Nanobody variants against a halobacterial DUF7124 protein

Our target is a DUF7124 domain-containing protein from Halobacteria, possibly just one domain of it. The site combines an exposed strand with neighbouring loops and helices, and it is rich in acidic residues.

The target sequence is: MTLVFRAAALAELSDPPAAVEDANRWTRYVGIVADESPTALLAELDRRDVAVDFVGEDPIADLASVRQRFPTERHVFVGRSDEDRRTARSLGLEFLPLSEAAEKAGWARHSKE

The starting nanobody is: DVQLVESGGGLVQPGGSLRLSCAASGFTFSDYYMGWFRQAPGKEREFIGAISSSGGSTYYAVSEKGRFTISRDNSKNTLYLQMNSLRPEDTAVYYCAASLNDFLSRSPETYDYWGQGTLVTVSS

Here is the predicted structure of the unmutated complex.
Amino acid sequence: MTLVFRAAALAELSDPPAAVEDANRWTRYVGIVADESPTALLAELDRRDVAVDFVGEDPIADLASVRQRFPTERHVFVGRSDEDRRTARSLGLEFLPLSEAAEKAGWARHSKE
Amino acid sequence: DVQLVESGGGLVQPGGSLRLSCAASGFTFSDYYMGWFRQAPGKEREFIGAISSSGGSTYYAVSEKGRFTISRDNSKNTLYLQMNSLRPEDTAVYYCAASLNDFLSRSPETYDYWGQGTLVTVSS
């Protein structure tokens, strides 16, 4: 499986590096995409010694390439919006809402309320 | 013809520094994401880091811990790797690579063009 996170979706978790580290344990490839470089997230991952397989700065172009470049049976985009869902489906990727991914994997979400 | 030619390798003592260059020709260099890899004898090719086409974004292998810096000069069609605090474990052939995709990738499979490599030997 290839699992791709929208960086803004990861920001909803209380501990994004722990979630990425966990995903690396059961996923062949893990990527992060954002509309602009997610420098704060990447710095946090580096401090925690957590790697990803790729980082993209143009989500539509990057997601379009994922099926071709990562030869796994499944390609899953983890996002948070209806736009994210439509984009994933139009590009032939499975879509998983971050809230659902977090619930299934046991990743704690931010309690901002 | 697409060519990537690494240079600047050689013998250096532990704790030393070295700057590698990768000269590109045969394509529009400023449109390509670039990466640095290395391969020690008997080992698989190892990711060092990647840089965006503009040079505005970088992604490094966790193991490098800030010892290496990737840069590029699009006006000279040249990619650079600055290596500091060199250790014997850094002894390898160093490769530059170019990708048509617009993501920073550690996966060699995502790179379309490769240089032939330059040897770096770190030994006392």

Numbering runs sequentially along each chain, without an antibody scheme. All the structures and binding outcomes here are computed, and none has been measured.

At the start, the binder's CDR3 loop pairs its backbone with target D53 and V55, while its F103 lies against target F54, D62, R69 and F70. From CDR2, Y59 rests on target V52 and V55. We compare each mutant with the best design so far, which we call the template.

We begin in CDR3 with L100S/N101A: a better predicted binder. L100 only grazes target R69, whereas serine hydrogen-bonds to it. Next door, alanine gives up the hydrogen bonds that N101 makes to target S65 and R69, and binder D102 no longer sits close to the like-charged target D58. The new bond or the eased repulsion could help, but we cannot credit either swap alone. Both enter the template.

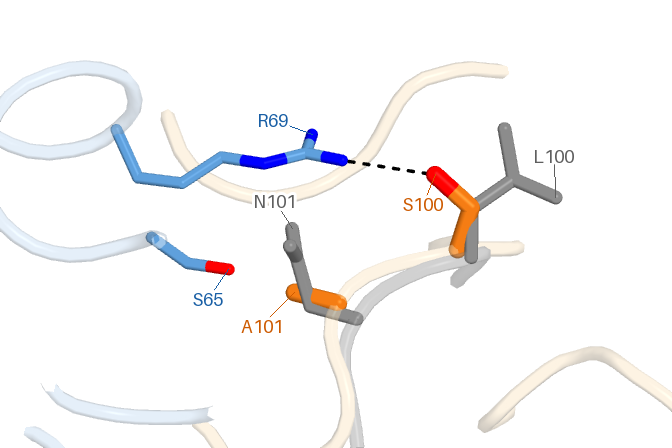
L100S/N101A is shown with target S65 and R69, with old side chains in gray, new ones in orange and target residues in blue. Throughout, dashed lines are the polar contacts of just the one model drawn; the text follows the consensus of the predictions, so the two can differ.

The computed binding call for S107R is a gain. This CDR3 serine hardly reaches target Y29, D53 and F70. Arginine lies against all three and forms a salt bridge with D53, so both its length and its positive charge probably suit this spot. We carry it forward.

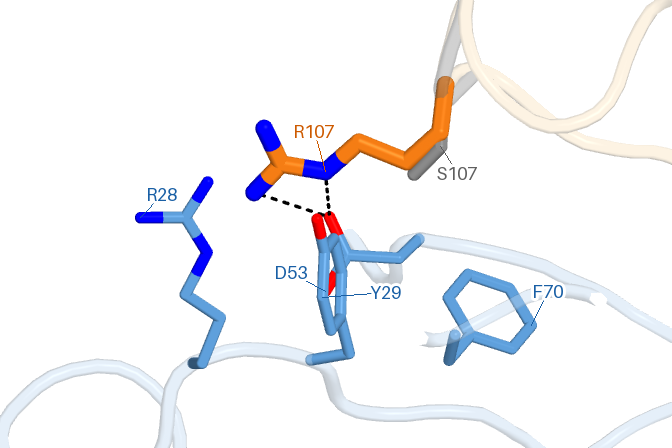
S107R is shown with target R28, Y29, D53 and F70.

Next comes L104F/T110D, a large predicted regression from the template. Binder L104 pairs its backbone with target V55, while T110 hydrogen-bonds through its backbone to target R69 and leans on F70. The mutant cannot be placed reliably on the target, so its contacts offer no explanation.

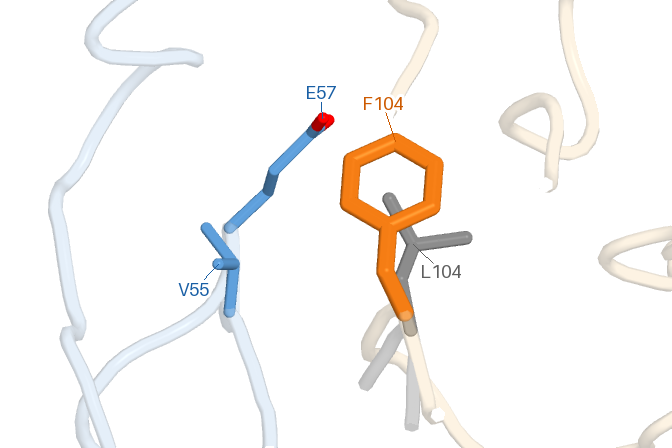
The L104F swap of this pair is shown with target V55 and E57.

S105R: a far worse binder, by prediction. The CDR3 serine hydrogen-bonds to the backbone of target D53, and with arginine no dependable complex emerges. A long side chain may simply not fit where the chains run so close.

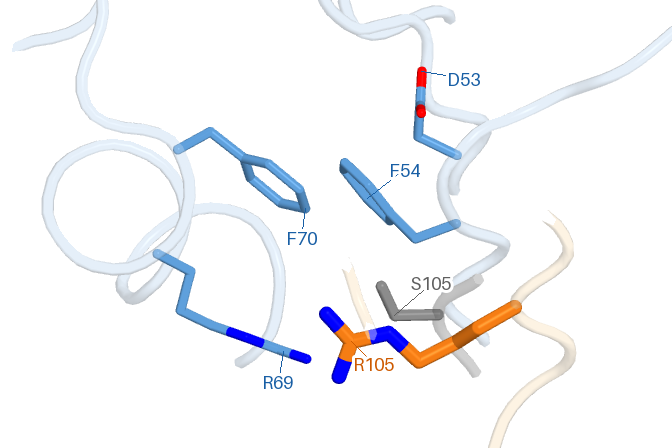
S105R is shown with target D53, F54, R69 and F70.

For R106I, the predicted binding call is a heavy loss. Binder R106 rests against target V52 and D53, holding the latter by both a backbone hydrogen bond and a salt bridge. The mutant's binding mode is uncertain, but isoleucine cannot supply that charge pairing, which is a plausible cause.

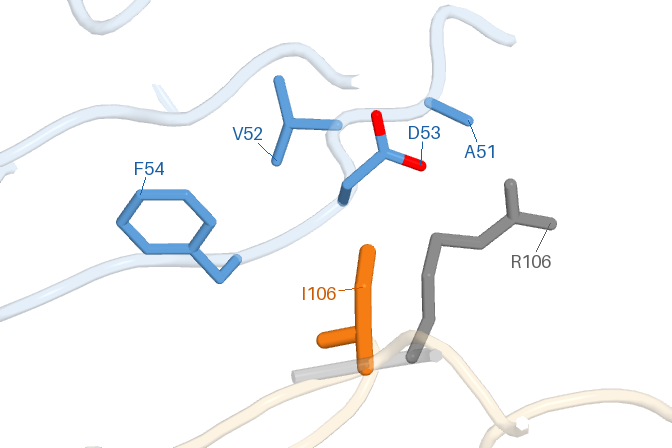
R106I is shown with target A51, V52, D53 and F54.

With S100D/L104I, modelled binding falls far below the template's. Aspartate turns the hydrogen bond to target R69 into a salt bridge, and isoleucine keeps the backbone bond to target V55, so the contacts do not explain the drop. Burying a charge might be costly, as might branching close to the backbone, but we cannot separate the swaps.

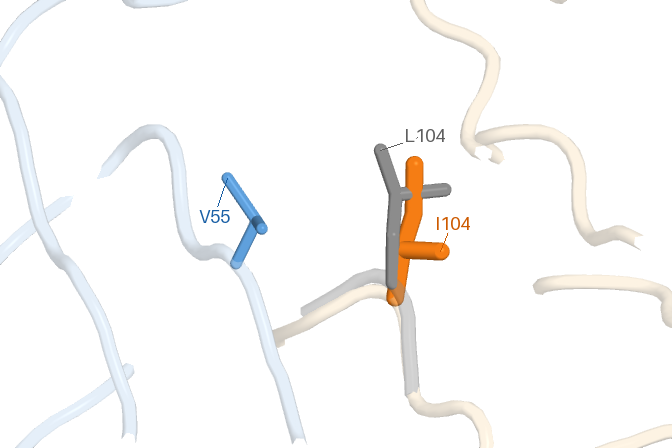
The L104I swap is shown with target V55.

Over in CDR2, Y59F: a worse predicted binder. The ring still covers target V52 and V55, but without its hydroxyl it cannot hydrogen-bond to the V52 backbone. Binder F103 picks up contact with target S65 and V66, which apparently does not make up for that bond.

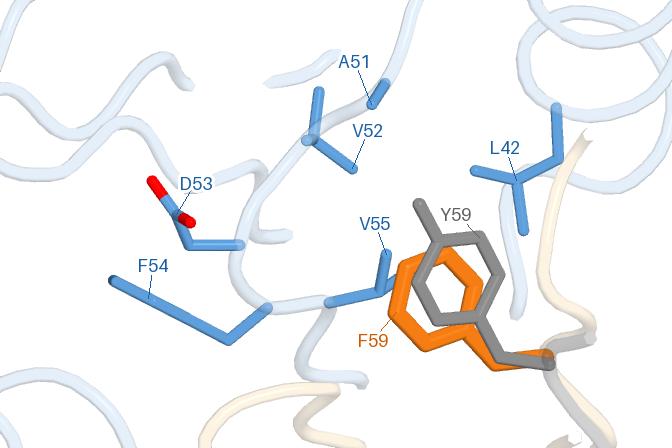
Y59F is shown with target L42 and the stretch from A51 to V55.

The computed call for S105V is a large loss of binding. Valine is much smaller than arginine, yet it too leaves us without a trustworthy complex. Length alone therefore seems an incomplete explanation. Both swaps remove the serine hydroxyl, and its bond to the backbone of target D53 may be what matters.

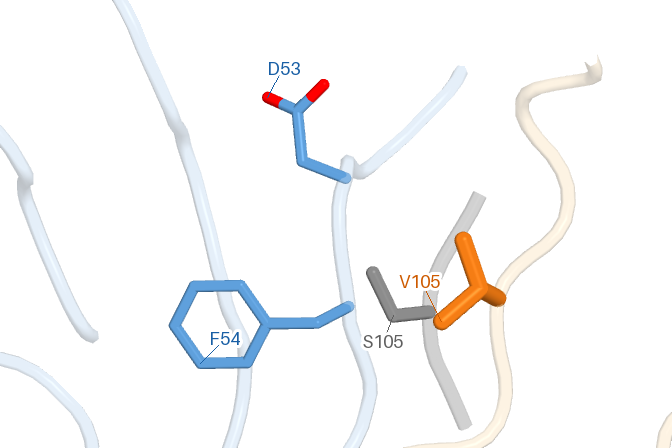
S105V is shown with target D53 and F54.

Now take L104F alone, a predicted step down from the template. The backbone bond to target V55 survives and the ring adds packing there, but binder Y59 loses its packing against target V52. The larger residue may disturb its neighbours. This loss is milder than that of L104F/T110D, suggesting that T110D adds harm in that pair.

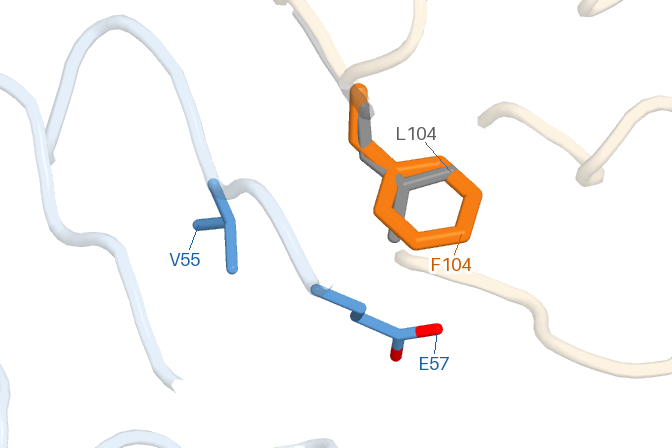
L104F alone is shown with target V55 and E57.

F103M: essentially no change in predicted binding. Methionine keeps the contacts with target F54, D62 and F70 but lets go of R69, which binder T110 now lies against. Binder D102 also comes near target D58 again. A flexible hydrophobic chain seems able to stand in for the ring, though the template keeps phenylalanine.

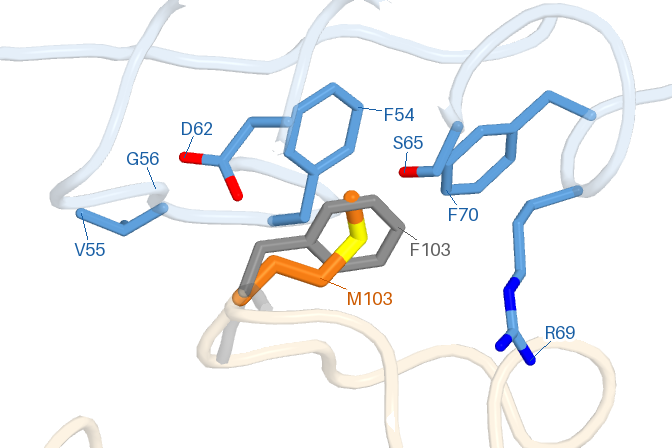
F103M is shown with target residues including F54, D62, R69 and F70.

The modelled binding call for E109R is a steep loss. This CDR3 glutamate hydrogen-bonds to target Y29 and sits against it, while arginine leaves Y29 for target P71. Losing the tyrosine contact is the likely cost. Even on an acidic target, added positive charge seems to need a suitable local partner.

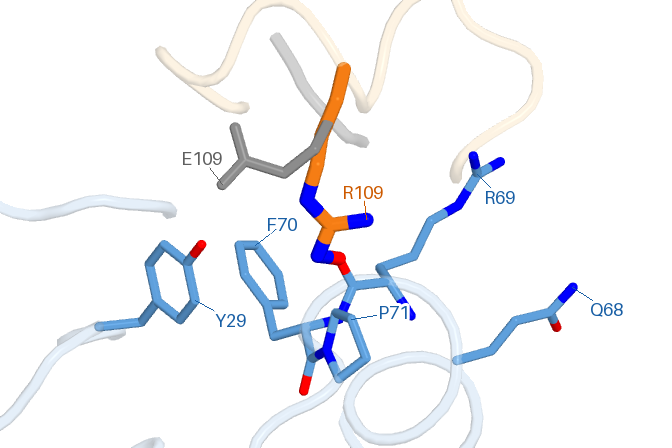
E109R is shown with target Y29, Q68, R69, F70 and P71.

We turn to D102I, a predicted improvement on the template. The CDR3 aspartate touches target A61, in a patch flanked by the acidic D58 and D62. Isoleucine packs against both A61 and D58 and brings no charge. Relief of repulsion, added packing or both could account for the gain, and the swap joins the template.

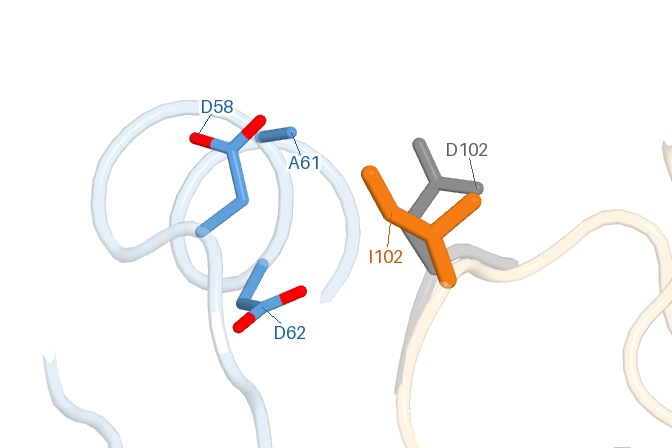
D102I is shown with target D58, A61 and D62.

At the same position, I102H: about the same expected binding. Histidine only brushes target G56, E57 and D62, giving up isoleucine's packing at no clear cost. That points to removal of the negative charge as the main benefit here. Isoleucine stays.

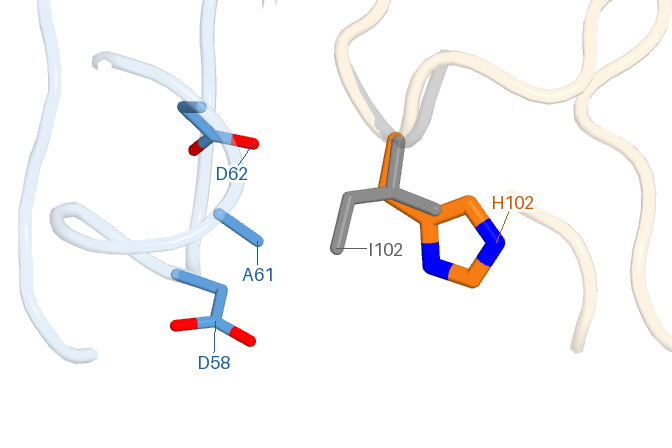
I102H is shown with target D58, A61 and D62.

For Y59W/E109N, the computed call is a major loss. Tryptophan spreads across target V52 through V55 but lacks the hydrogen bond to the V52 backbone. Asparagine abandons target Y29 for the backbone of R69. The salt bridges from binder K65 to target D49 and from binder R106 to target D53 also disappear. Either swap could be responsible.

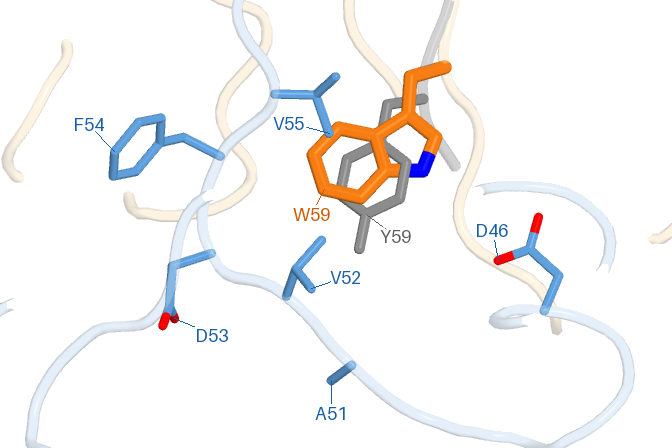
The Y59W swap is shown with target D46 and A51 through V55.

Y59N is predicted to fall well behind the template. Asparagine loses the bond and the packing at target V52 and scarcely reaches V55, and binder R106 again loses its salt bridge to target D53. Since phenylalanine costs less, we can infer that tyrosine's ring and hydroxyl both contribute.

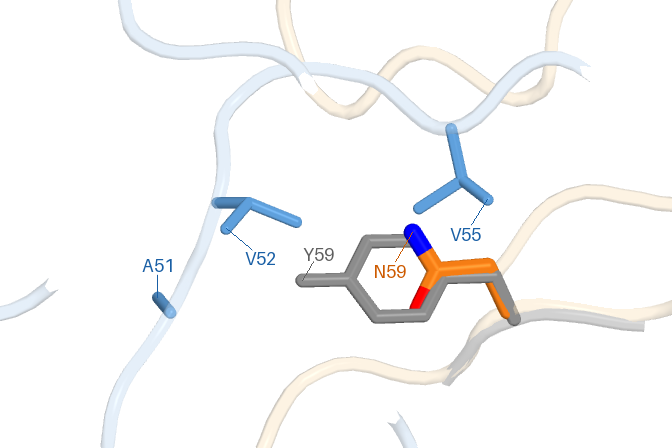
Y59N is shown with target A51, V52 and V55.

In CDR1, Y33T: a better binder in the prediction. Neither residue makes steady contact with the target, so the interface does not explain the result. An indirect effect on the binder's loops is possible, but that is conjecture. The template takes the threonine.

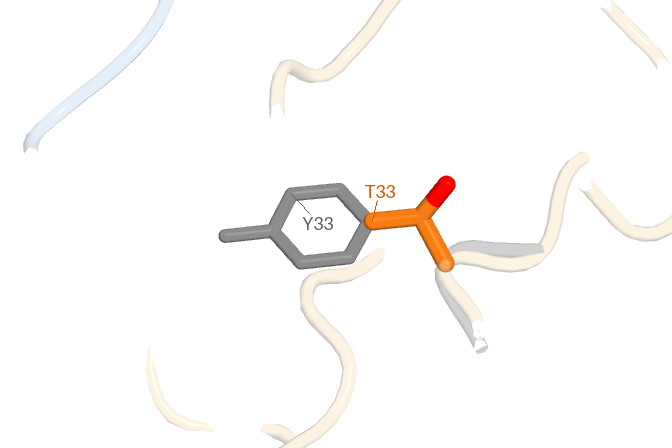
Y33T is shown with no target residue near enough to draw.

The predicted binding call for S100N/S105Y is a severe loss. The two serines hydrogen-bond to target R69 and the backbone of target D53, respectively, and the mutant has no reliable placement. This fits the other swaps at binder position 105, although S100N may contribute too.

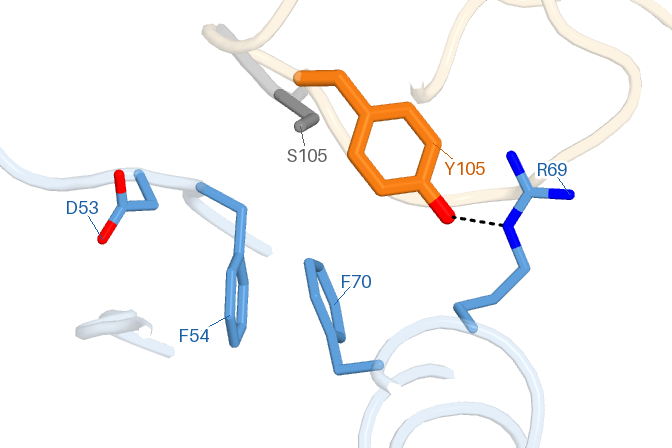
The S105Y swap is shown with target D53, F54, R69 and F70.

The best design overall therefore carries Y33T/L100S/N101A/D102I/S107R. It is predicted to bind far better than the start, and its interface is modelled with confidence.

Its sequence is: DVQLVESGGGLVQPGGSLRLSCAASGFTFSDYTMGWFRQAPGKEREFIGAISSSGGSTYYAVSEKGRFTISRDNSKNTLYLQMNSLRPEDTAVYYCAASSAIFLSRRPETYDYWGQGTLVTVSS

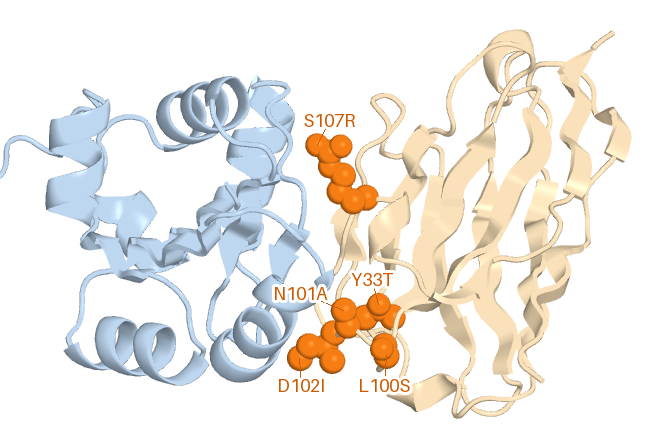
The whole final complex shows the target in pale blue and the binder in pale orange, with side chains that differ from the start as orange spheres.

So what does this target want? The predictions favor a CDR3 that pairs its backbone with target D53 and V55, using leucine at binder position 104, serine at 105, and arginines at 106 and 107 to meet the charge of target D53. They favor a hydrophobic phenylalanine or methionine at 103 and an uncharged residue at 102, beside the acidic patch. Binder E109 suits target Y29, and binder Y59 offers both a ring and a hydroxyl to target V52. Serine at 100 and alanine at 101 are favored as a pair, and threonine at 33 helps for reasons we cannot see.

The predictions argue against replacing binder S105, R106 or Y59, putting arginine at 109 or phenylalanine at 104, and placing an acid at 102 or, less certainly, at 110.